The target is an HPr domain-containing protein from Eubacteriales.

Target sequence: MITKKMFSTINEIQQIQRLASVCPEPVGIHSEDGSIIIDAKSYIGMYAIDFRRPVCIVTESKEFHEAIRDIGKTITD

Starting antibody Fv, with its heavy chain (HC) and light chain (LC) each numbered sequentially: VH: QVQLVQSGAEVKKPGASVKVSCKASGYDILDGAIHWVRQAPGQGLEWMGRIVPEFGYIKYAPRLQDRVTMTRDTSTSTVYMELSSLRSEDTAVYYCARQLNQDGLDYWGQGTTVTVSS VL: DVVMTQSPLSLPVTLGQPASISCKSSQSLLHSNGITTLHWFQQRPGQSPRRLIYKVSNRASGVPDRFSGSGSGTDFTLKISRVEAEDVGVYYCMQMYQYPFTFGQGTRLEIK

Folding the sequences together gives this model.
Amino acid sequence: MITKKMFSTINEIQQIQRLASVCPEPVGIHSEDGSIIIDAKSYIGMYAIDFRRPVCIVTESKEFHEAIRDIGKTITD
Amino acid sequence: QVQLVQSGAEVKKPGASVKVSCKASGYDILDGAIHWVRQAPGQGLEWMGRIVPEFGYIKYAPRLQDRVTMTRDTSTSTVYMELSSLRSEDTAVYYCARQLNQDGLDYWGQGTTVTVSS
Amino acid sequence: DVVMTQSPLSLPVTLGQPASISCKSSQSLLHSNGITTLHWFQQRPGQSPRRLIYKVSNRASGVPDRFSGSGSGTDFTLKISRVEAEDVGVYYCMQMYQYPFTFGQGTRLEIK
């Protein structure tokens, strides 16, 4: 399952990391072009992605996708 | 210093409800999750559910989901667990426990004894 | 549900001798990101549980190095190299791999 997001603040990015840290399923963050794939639970990994562009949140957790509904803006094509 | 301080012991009759509080100090309760775990006398540990206080997101154990309610009051750094329609088999010590990350449950409350007897 | 099975359930040990506790899960606890969410807790008589080992083999802060964890997939072991009097209590493994989270039945360690 994939949700495309645009984040406006560092606080929103920190909320994603904190929520991912208690999610039992793996949570991936993919750059828009897919060239960078990181683990949302990894604090250091979060520095590898340019959050000034949209990112894809990739996880099998329906709960996680629901929880982030109001964090940042969901991008629909 | 991180502490989870729970409300005091309760004696209840079958069919009643009990609400146990868990007050966090020494850290920001908006970080991570709080789990509830119970232990019947002489028995092992049973996971009841967890709440993410920042967002109010809750997961209940399926065996208890019809009778358990978890809530939070972030202004007082407190989470609550309420168990309704009490039965004698609900007699147990009830624990809250903190999860910050994937490293398990690092701090536990002192426990709250709930006794259900007629 | 993931069933966690501990053995033995009762473990009498002579002071200074090693102890070993097995925990077996009904399915693999290995996530696709390489993390295994298997944790160990110690409950001393009359006390709350405390975290002992997390993610199979990591000792929690303040836990003596005579405690070690190992294993992978479905088979996990907690070892105490030399049992001390303060080690008396019940030891639980717990999976946090999928809901509902579940514990093993517990292993009661006693000094004989």

All structures and binding effects described here are computed, and none has been measured.

## Step 1: HC Glu54Arg

Should the binder carry HC Glu54Arg, its predicted affinity for the target falls sharply. The glutamate, in CDR-H2, forms a salt bridge with target Arg18, whereas the arginine variant has no reliably modelled pose. The likely cause is that an attractive pair becomes two facing positive charges. The starting antibody remains the working design.

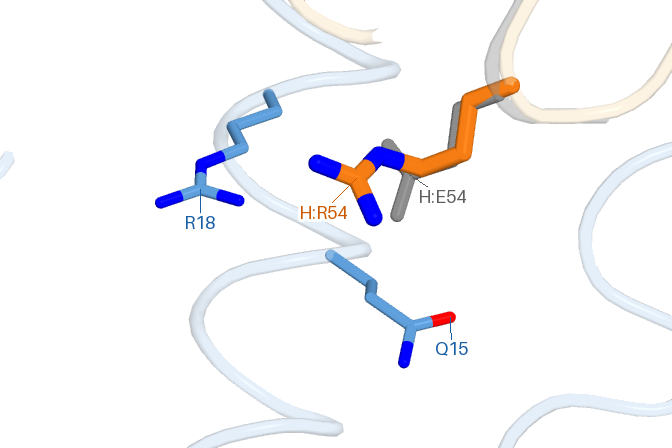
HC Glu54Arg beside target Gln15 and Arg18, with the old side chain in gray, the new one in orange and target residues in blue. Here and below, any dashes link polar atoms that lie close in one sampled model; the text counts only contacts that most of the models share.

## Step 2: HC Gln99Met

The computed result for HC Gln99Met is much weaker binding. This CDR-H3 glutamine rests against target Val22, and with methionine the complex cannot be placed with confidence. A nonpolar side chain would seem to suit valine, so that contact does not explain the loss; the amide may help shape the loop. Glutamine stays.

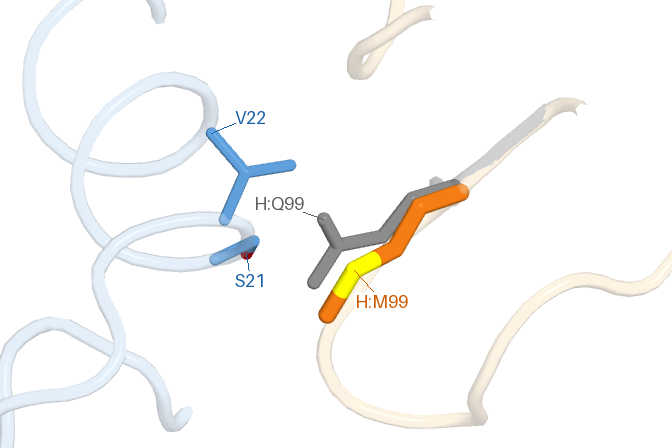
HC Gln99Met laid onto the working design's pose, with target Ser21 and Val22.

## Step 3: LC Asn33Asp

The LC Asn33Asp variant is predicted to bind the target far better, and it becomes the working design. Both side chains lie against target Pro26 from CDR-L1, while HC Gln102 loses its hydrogen bond to target Lys41. These contacts do not account for the gain. Aspartate adds a negative charge with little change in shape, so longer-range attraction to that lysine is one possibility.

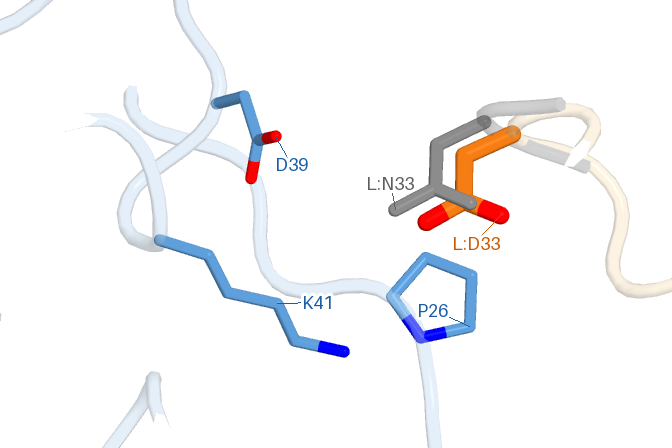
LC Asn33Asp with target Pro26, Asp39 and Lys41.

## Step 4: HC Asn101Ile

The binding prediction for HC Asn101Ile is a large loss. Asparagine only grazes target Ser21, and isoleucine packs against it. However, neighboring HC Gln102 loses its hydrogen bonds to the backbone of target Ser21 and Cys23, and LC His31 stops packing against target Pro24. The branched side chain appears to gain its contact by disturbing CDR-H3, and the swap is dropped.

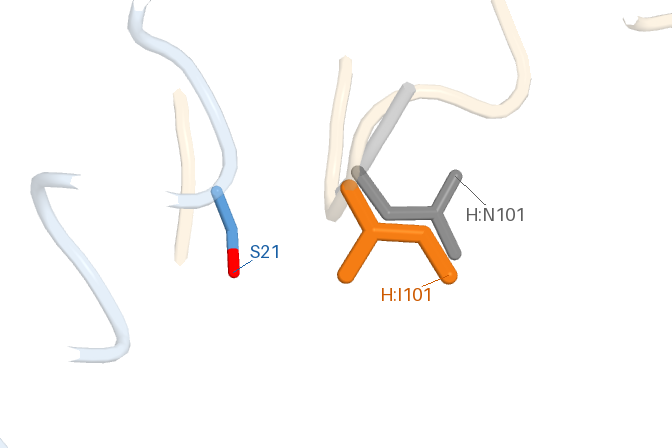
HC Asn101Ile next to target Ser21.

## Step 5: HC Glu54Lys

Under HC Glu54Lys, the modelled affinity moves steeply downward. The salt bridge to target Arg18 loses its acidic partner, and no dependable pose emerges. Lysine and arginine differ in shape but fare alike here, which points to their shared positive charge. The working design keeps glutamate.

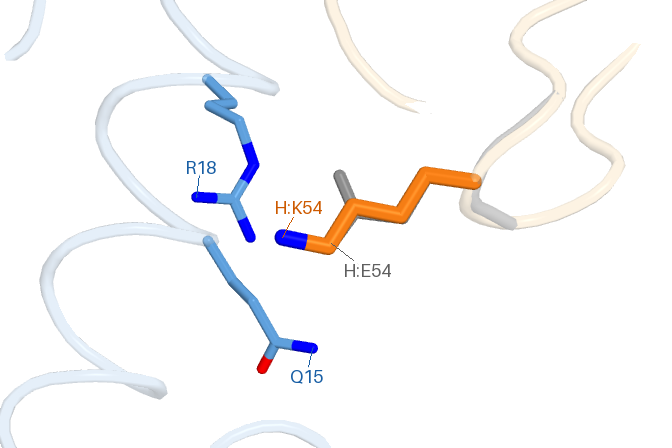
HC Glu54Lys overlaid on the working design's pose, near target Gln15 and Arg18.

## Step 6: LC Tyr97Arg

The predicted grip of the LC Tyr97Arg variant loosens. Tyrosine, in CDR-L3, makes only glancing contact with target Pro24, while arginine forms a salt bridge with target Glu25. The new pair may not repay the cost of taking water away from two charges, or the ring may support the surrounding loops. Tyrosine is retained.

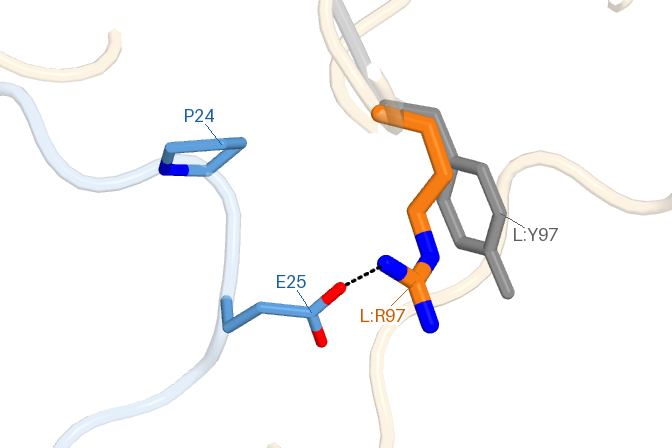
LC Tyr97Arg with target Pro24 and Glu25.

## Step 7: HC Tyr57Gly

Should the binder carry HC Tyr57Gly, its affinity is expected to fall a long way. The CDR-H2 tyrosine packs against target Ala67 and hydrogen-bonds to its backbone; glycine holds no lasting contact. Removing the side chain probably uncovers this helical patch and may also make the loop more flexible. The swap is set aside.

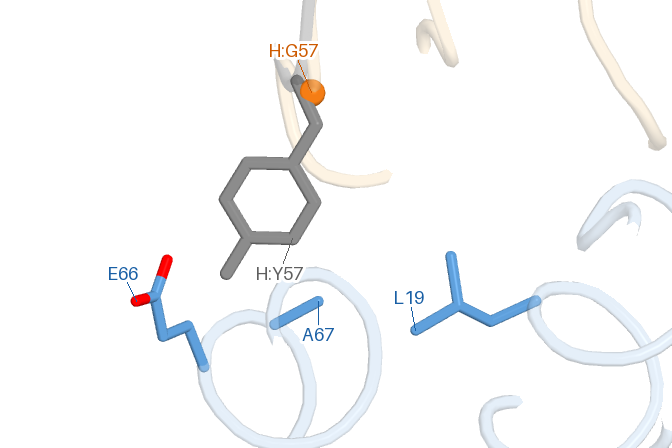
HC Tyr57Gly with target Leu19, Glu66 and Ala67.

## Step 8: HC Gly32Val

For HC Gly32Val, the computation gives much weaker binding. The CDR-H1 glycine just brushes target Val22. Valine, though larger, finds no stable contact, and LC His31 loses its packing against target Pro24. An effect on the other chain suggests that the loop cannot take a branched residue without changing how the antibody sits. Glycine stays.

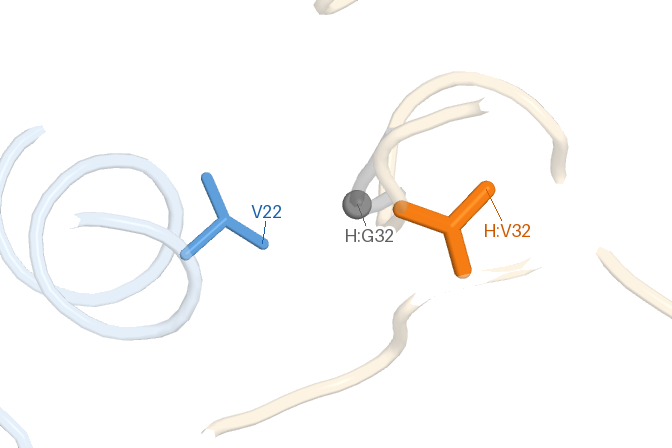
HC Gly32Val near target Val22.

## Step 9: HC Tyr57Lys

The HC Tyr57Lys variant is predicted to bind about as well as the working design, and it is not adopted. Lysine gives up the hydrogen bond to the backbone of target Ala67 but still packs against that residue, presumably through its methylene groups. Set beside glycine, this suggests that covering the alanine matters more than bonding to it.

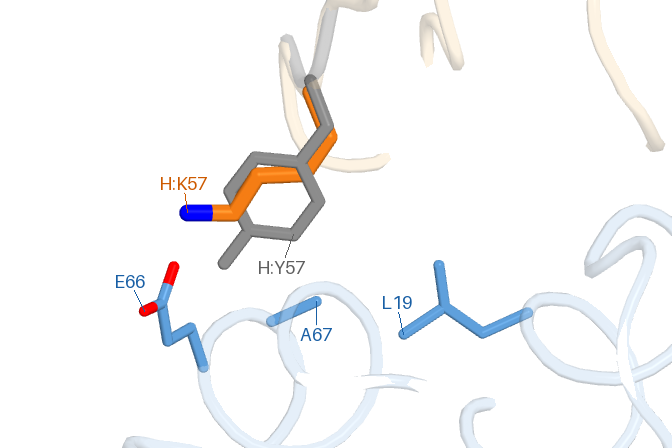
HC Tyr57Lys with target Leu19, Glu66 and Ala67.

## Step 10: HC Ile58Tyr

The computed binding call for HC Ile58Tyr is a gain, and the swap enters the working design. Isoleucine, in CDR-H2, scarcely reaches target Glu63, and tyrosine has no persistent target contact. Direct contacts therefore leave the improvement unexplained, although an effect on the loop's position is possible.

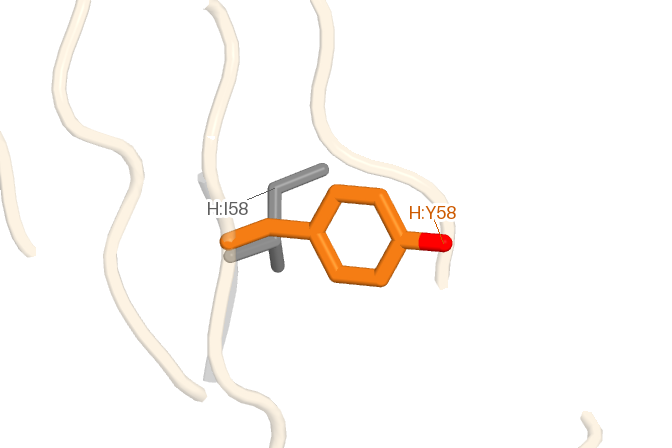
HC Ile58Tyr, with no target residue close enough to be drawn.

## Step 11: HC Tyr57Leu

Under HC Tyr57Leu, the predicted affinity moves upward. In the working design, which now carries HC Tyr58, HC Tyr57 no longer holds a steady contact with the target. Leucine restores packing against target Ala67, and its compact hydrocarbon side chain plausibly fits the alanine's methyl group better than the ring does. Leucine is carried forward.

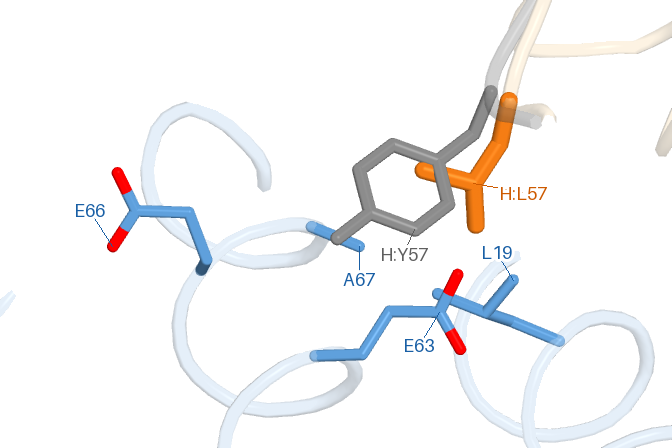
HC Tyr57Leu with target Leu19, Glu63, Glu66 and Ala67.

## Step 12: HC Phe55Tyr

The modelled grip of the HC Phe55Tyr variant loosens. This CDR-H2 phenylalanine lies against target Gln15, Leu19 and Ile71. Tyrosine keeps the leucine and isoleucine contacts but replaces packing against the glutamine with a hydrogen bond. That bond may not offset the cost of bringing a hydroxyl into a largely nonpolar patch, and phenylalanine stays.

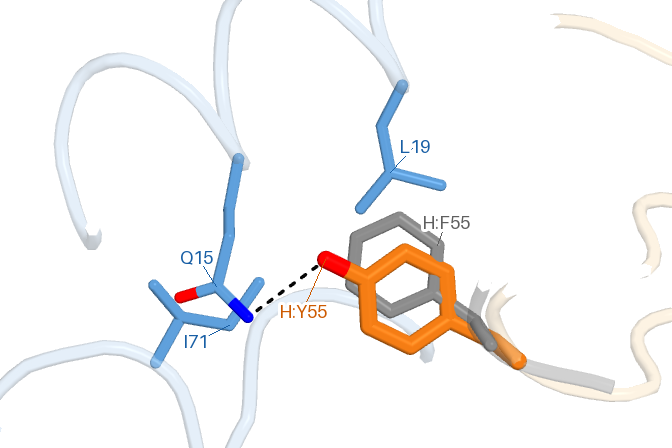
HC Phe55Tyr with target Gln15, Leu19 and Ile71.

## Step 13: HC Gly56Asp

Should the binder carry HC Gly56Asp, its affinity is expected to hold roughly steady. Neither residue at this CDR-H2 position engages the target consistently. Nearby, HC Val52 gains packing against target Val22 and HC Glu54 against target Arg18, with no evident net benefit. The position seems to tolerate aspartate, but the working design keeps glycine.

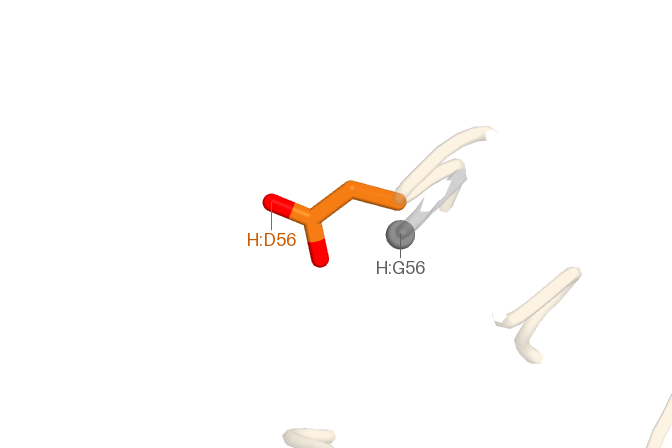
HC Gly56Asp, with no target residue near enough to appear.

## Step 14: HC Tyr58Ile

Computed binding for HC Tyr58Ile is essentially unaltered. In this comparison both residues only skim target Glu63. The swap undoes step 10 without a matching loss, so the benefit of tyrosine is uncertain and may depend on its neighbor, now HC Leu57. Tyrosine remains in the working design.

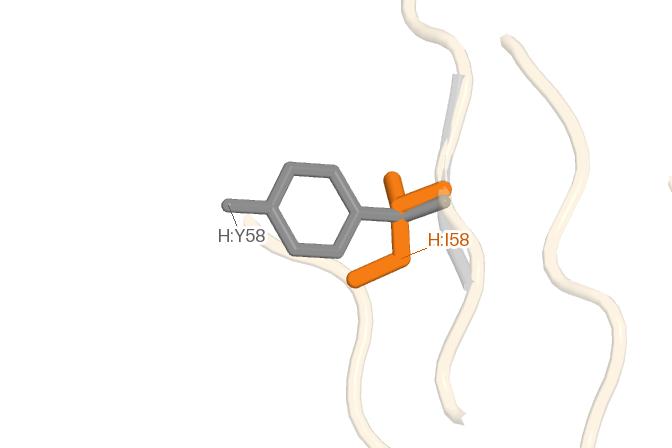
HC Tyr58Ile, with no target residue within drawing range.

## Step 15: HC Leu57Trp

The HC Leu57Trp variant is predicted to bind far worse. Leucine sits against target Ala67, while tryptophan leaves the complex without a trustworthy pose. Since the position accommodates tyrosine, lysine and leucine, the broad, rigid indole probably exceeds the space beside the helix. Leucine is retained.

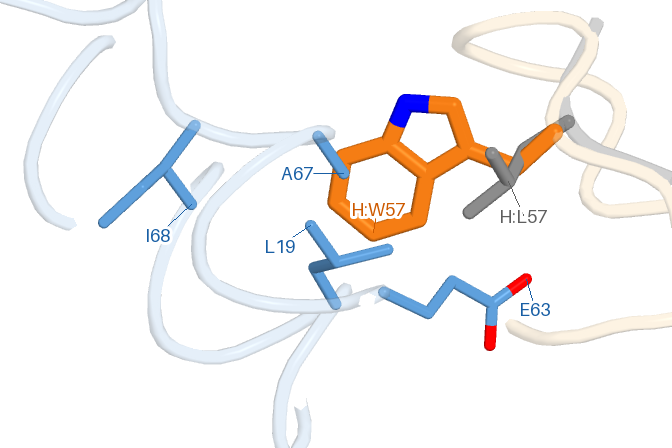
HC Leu57Trp laid onto the working design's pose, with target Leu19, Glu63, Ala67 and Ile68.

## Step 16: HC Phe55Leu

The binding prediction for HC Phe55Leu is a loss. Leucine still meets target Leu19 but gives up target Gln15 and Ile71, and a new salt bridge between HC Asp31 and target Arg18 does not compensate. Together with the tyrosine result, this suggests that the patch needs both the reach of a ring and a nonpolar tip. Phenylalanine stays.

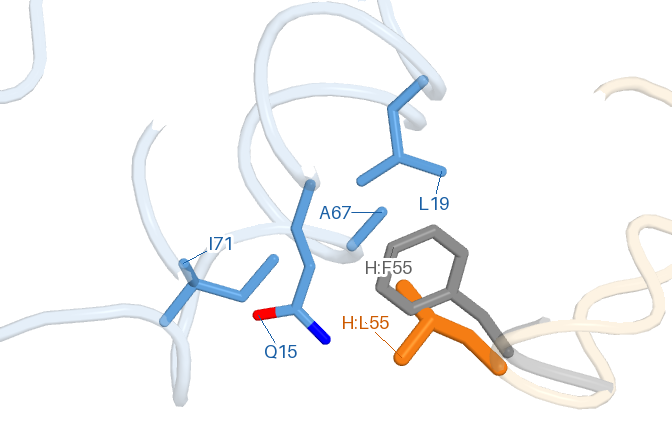
HC Phe55Leu with target Gln15, Leu19, Ala67 and Ile71.

## Step 17: LC His31Leu

Under LC His31Leu, the computed affinity hardly moves. The CDR-L1 histidine packs against target Pro24 and Pro26 and hydrogen-bonds to the backbone of the former. Leucine keeps only target Pro26, and HC Gln102 loses its bonds to the backbone of target Ser21 and Cys23. The contacts do not explain why these losses cost so little. The swap is not adopted.

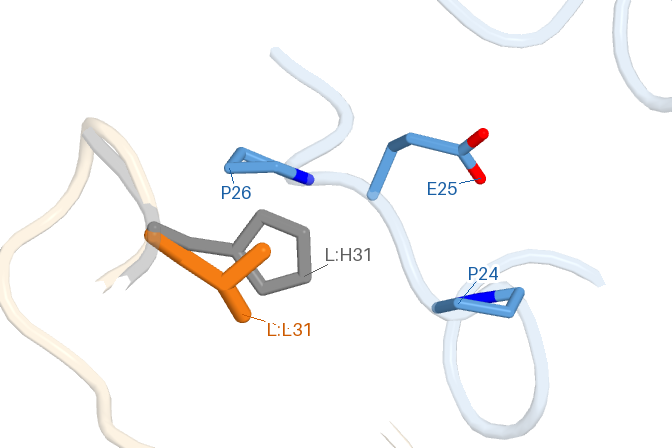
LC His31Leu with target Pro24, Glu25 and Pro26.

## Step 18: HC Arg50Tyr

The predicted grip of the HC Arg50Tyr variant loosens greatly. Arginine, in CDR-H2, forms a salt bridge with target Glu63. Tyrosine instead packs against target Pro24 and Glu25 and hydrogen-bonds to the latter, and the pose shifts. Target Arg18 gains a hydrogen bond from the HC Leu30 backbone and a salt bridge with HC Asp31, while HC Val52 meets target Val22.

In exchange, HC Phe55 leaves target Gln15 and Ile71, and HC Leu57 leaves target Ala67. The original salt bridge probably holds CDR-H2 in register with these patches, and arginine is kept.

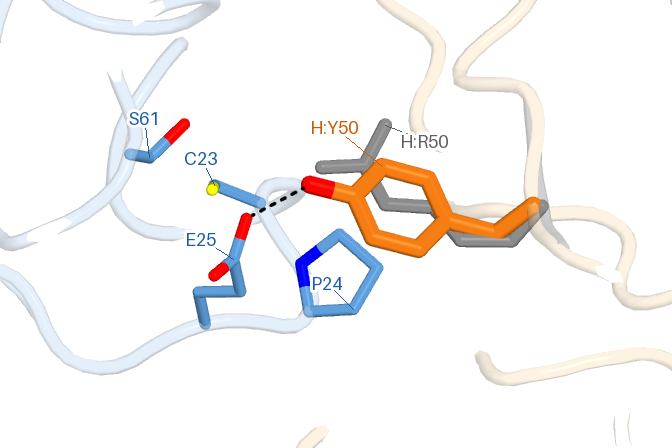
HC Arg50Tyr with the old binder laid onto the new pose, beside target Cys23, Pro24, Glu25 and Ser61.

## The resulting design

The best design overall carries LC Asn33Asp, HC Ile58Tyr and HC Tyr57Leu. It is predicted to bind far better than the starting antibody, and its interface is modelled with confidence.

Final sequence: VH: QVQLVQSGAEVKKPGASVKVSCKASGYDILDGAIHWVRQAPGQGLEWMGRIVPEFGLYKYAPRLQDRVTMTRDTSTSTVYMELSSLRSEDTAVYYCARQLNQDGLDYWGQGTTVTVSS VL: DVVMTQSPLSLPVTLGQPASISCKSSQSLLHSDGITTLHWFQQRPGQSPRRLIYKVSNRASGVPDRFSGSGSGTDFTLKISRVEAEDVGVYYCMQMYQYPFTFGQGTRLEIK

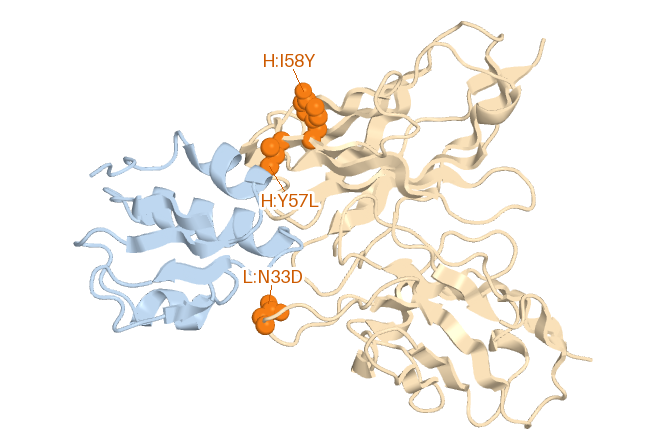
The whole final complex, with the target in pale blue, the binder in pale orange and side chains that differ from the start as orange spheres.

## What the target asks of a binder

The predictions favor a CDR-H2 that combines complementary charges with well-sized nonpolar side chains. HC Arg50 pairs with target Glu63, and HC Glu54 with target Arg18. HC Phe55 spans target Gln15, Leu19 and Ile71, where a plain ring is preferred to tyrosine or leucine. HC Leu57 covers target Ala67, a site that seems to need a side chain but not one as bulky as tryptophan.

Around target Val22, packing comes from HC Ala33 and HC Gln99, and the models favor keeping that glutamine along with HC Gly32 and HC Asn101. HC Gln102 bonds to the backbone of target Ser21 and Cys23. The light chain covers the adjoining loop, with LC His31, LC Tyr99 and LC Phe101 against target Pro24, and LC His31 and LC Asp33 against target Pro26. Aspartate is strongly favored over asparagine there, while the histidine can give way to leucine. HC Gly56 and HC Tyr58 also tolerate the alternatives tried.

The predictions argue against a positive charge facing target Arg18, loss of the salt bridge to target Glu63, and branched residues in place of HC Gly32 or HC Asn101. They also give little reason to pursue a new hydrogen bond or salt bridge for its own sake, since several variants gain one and are still expected to bind more weakly.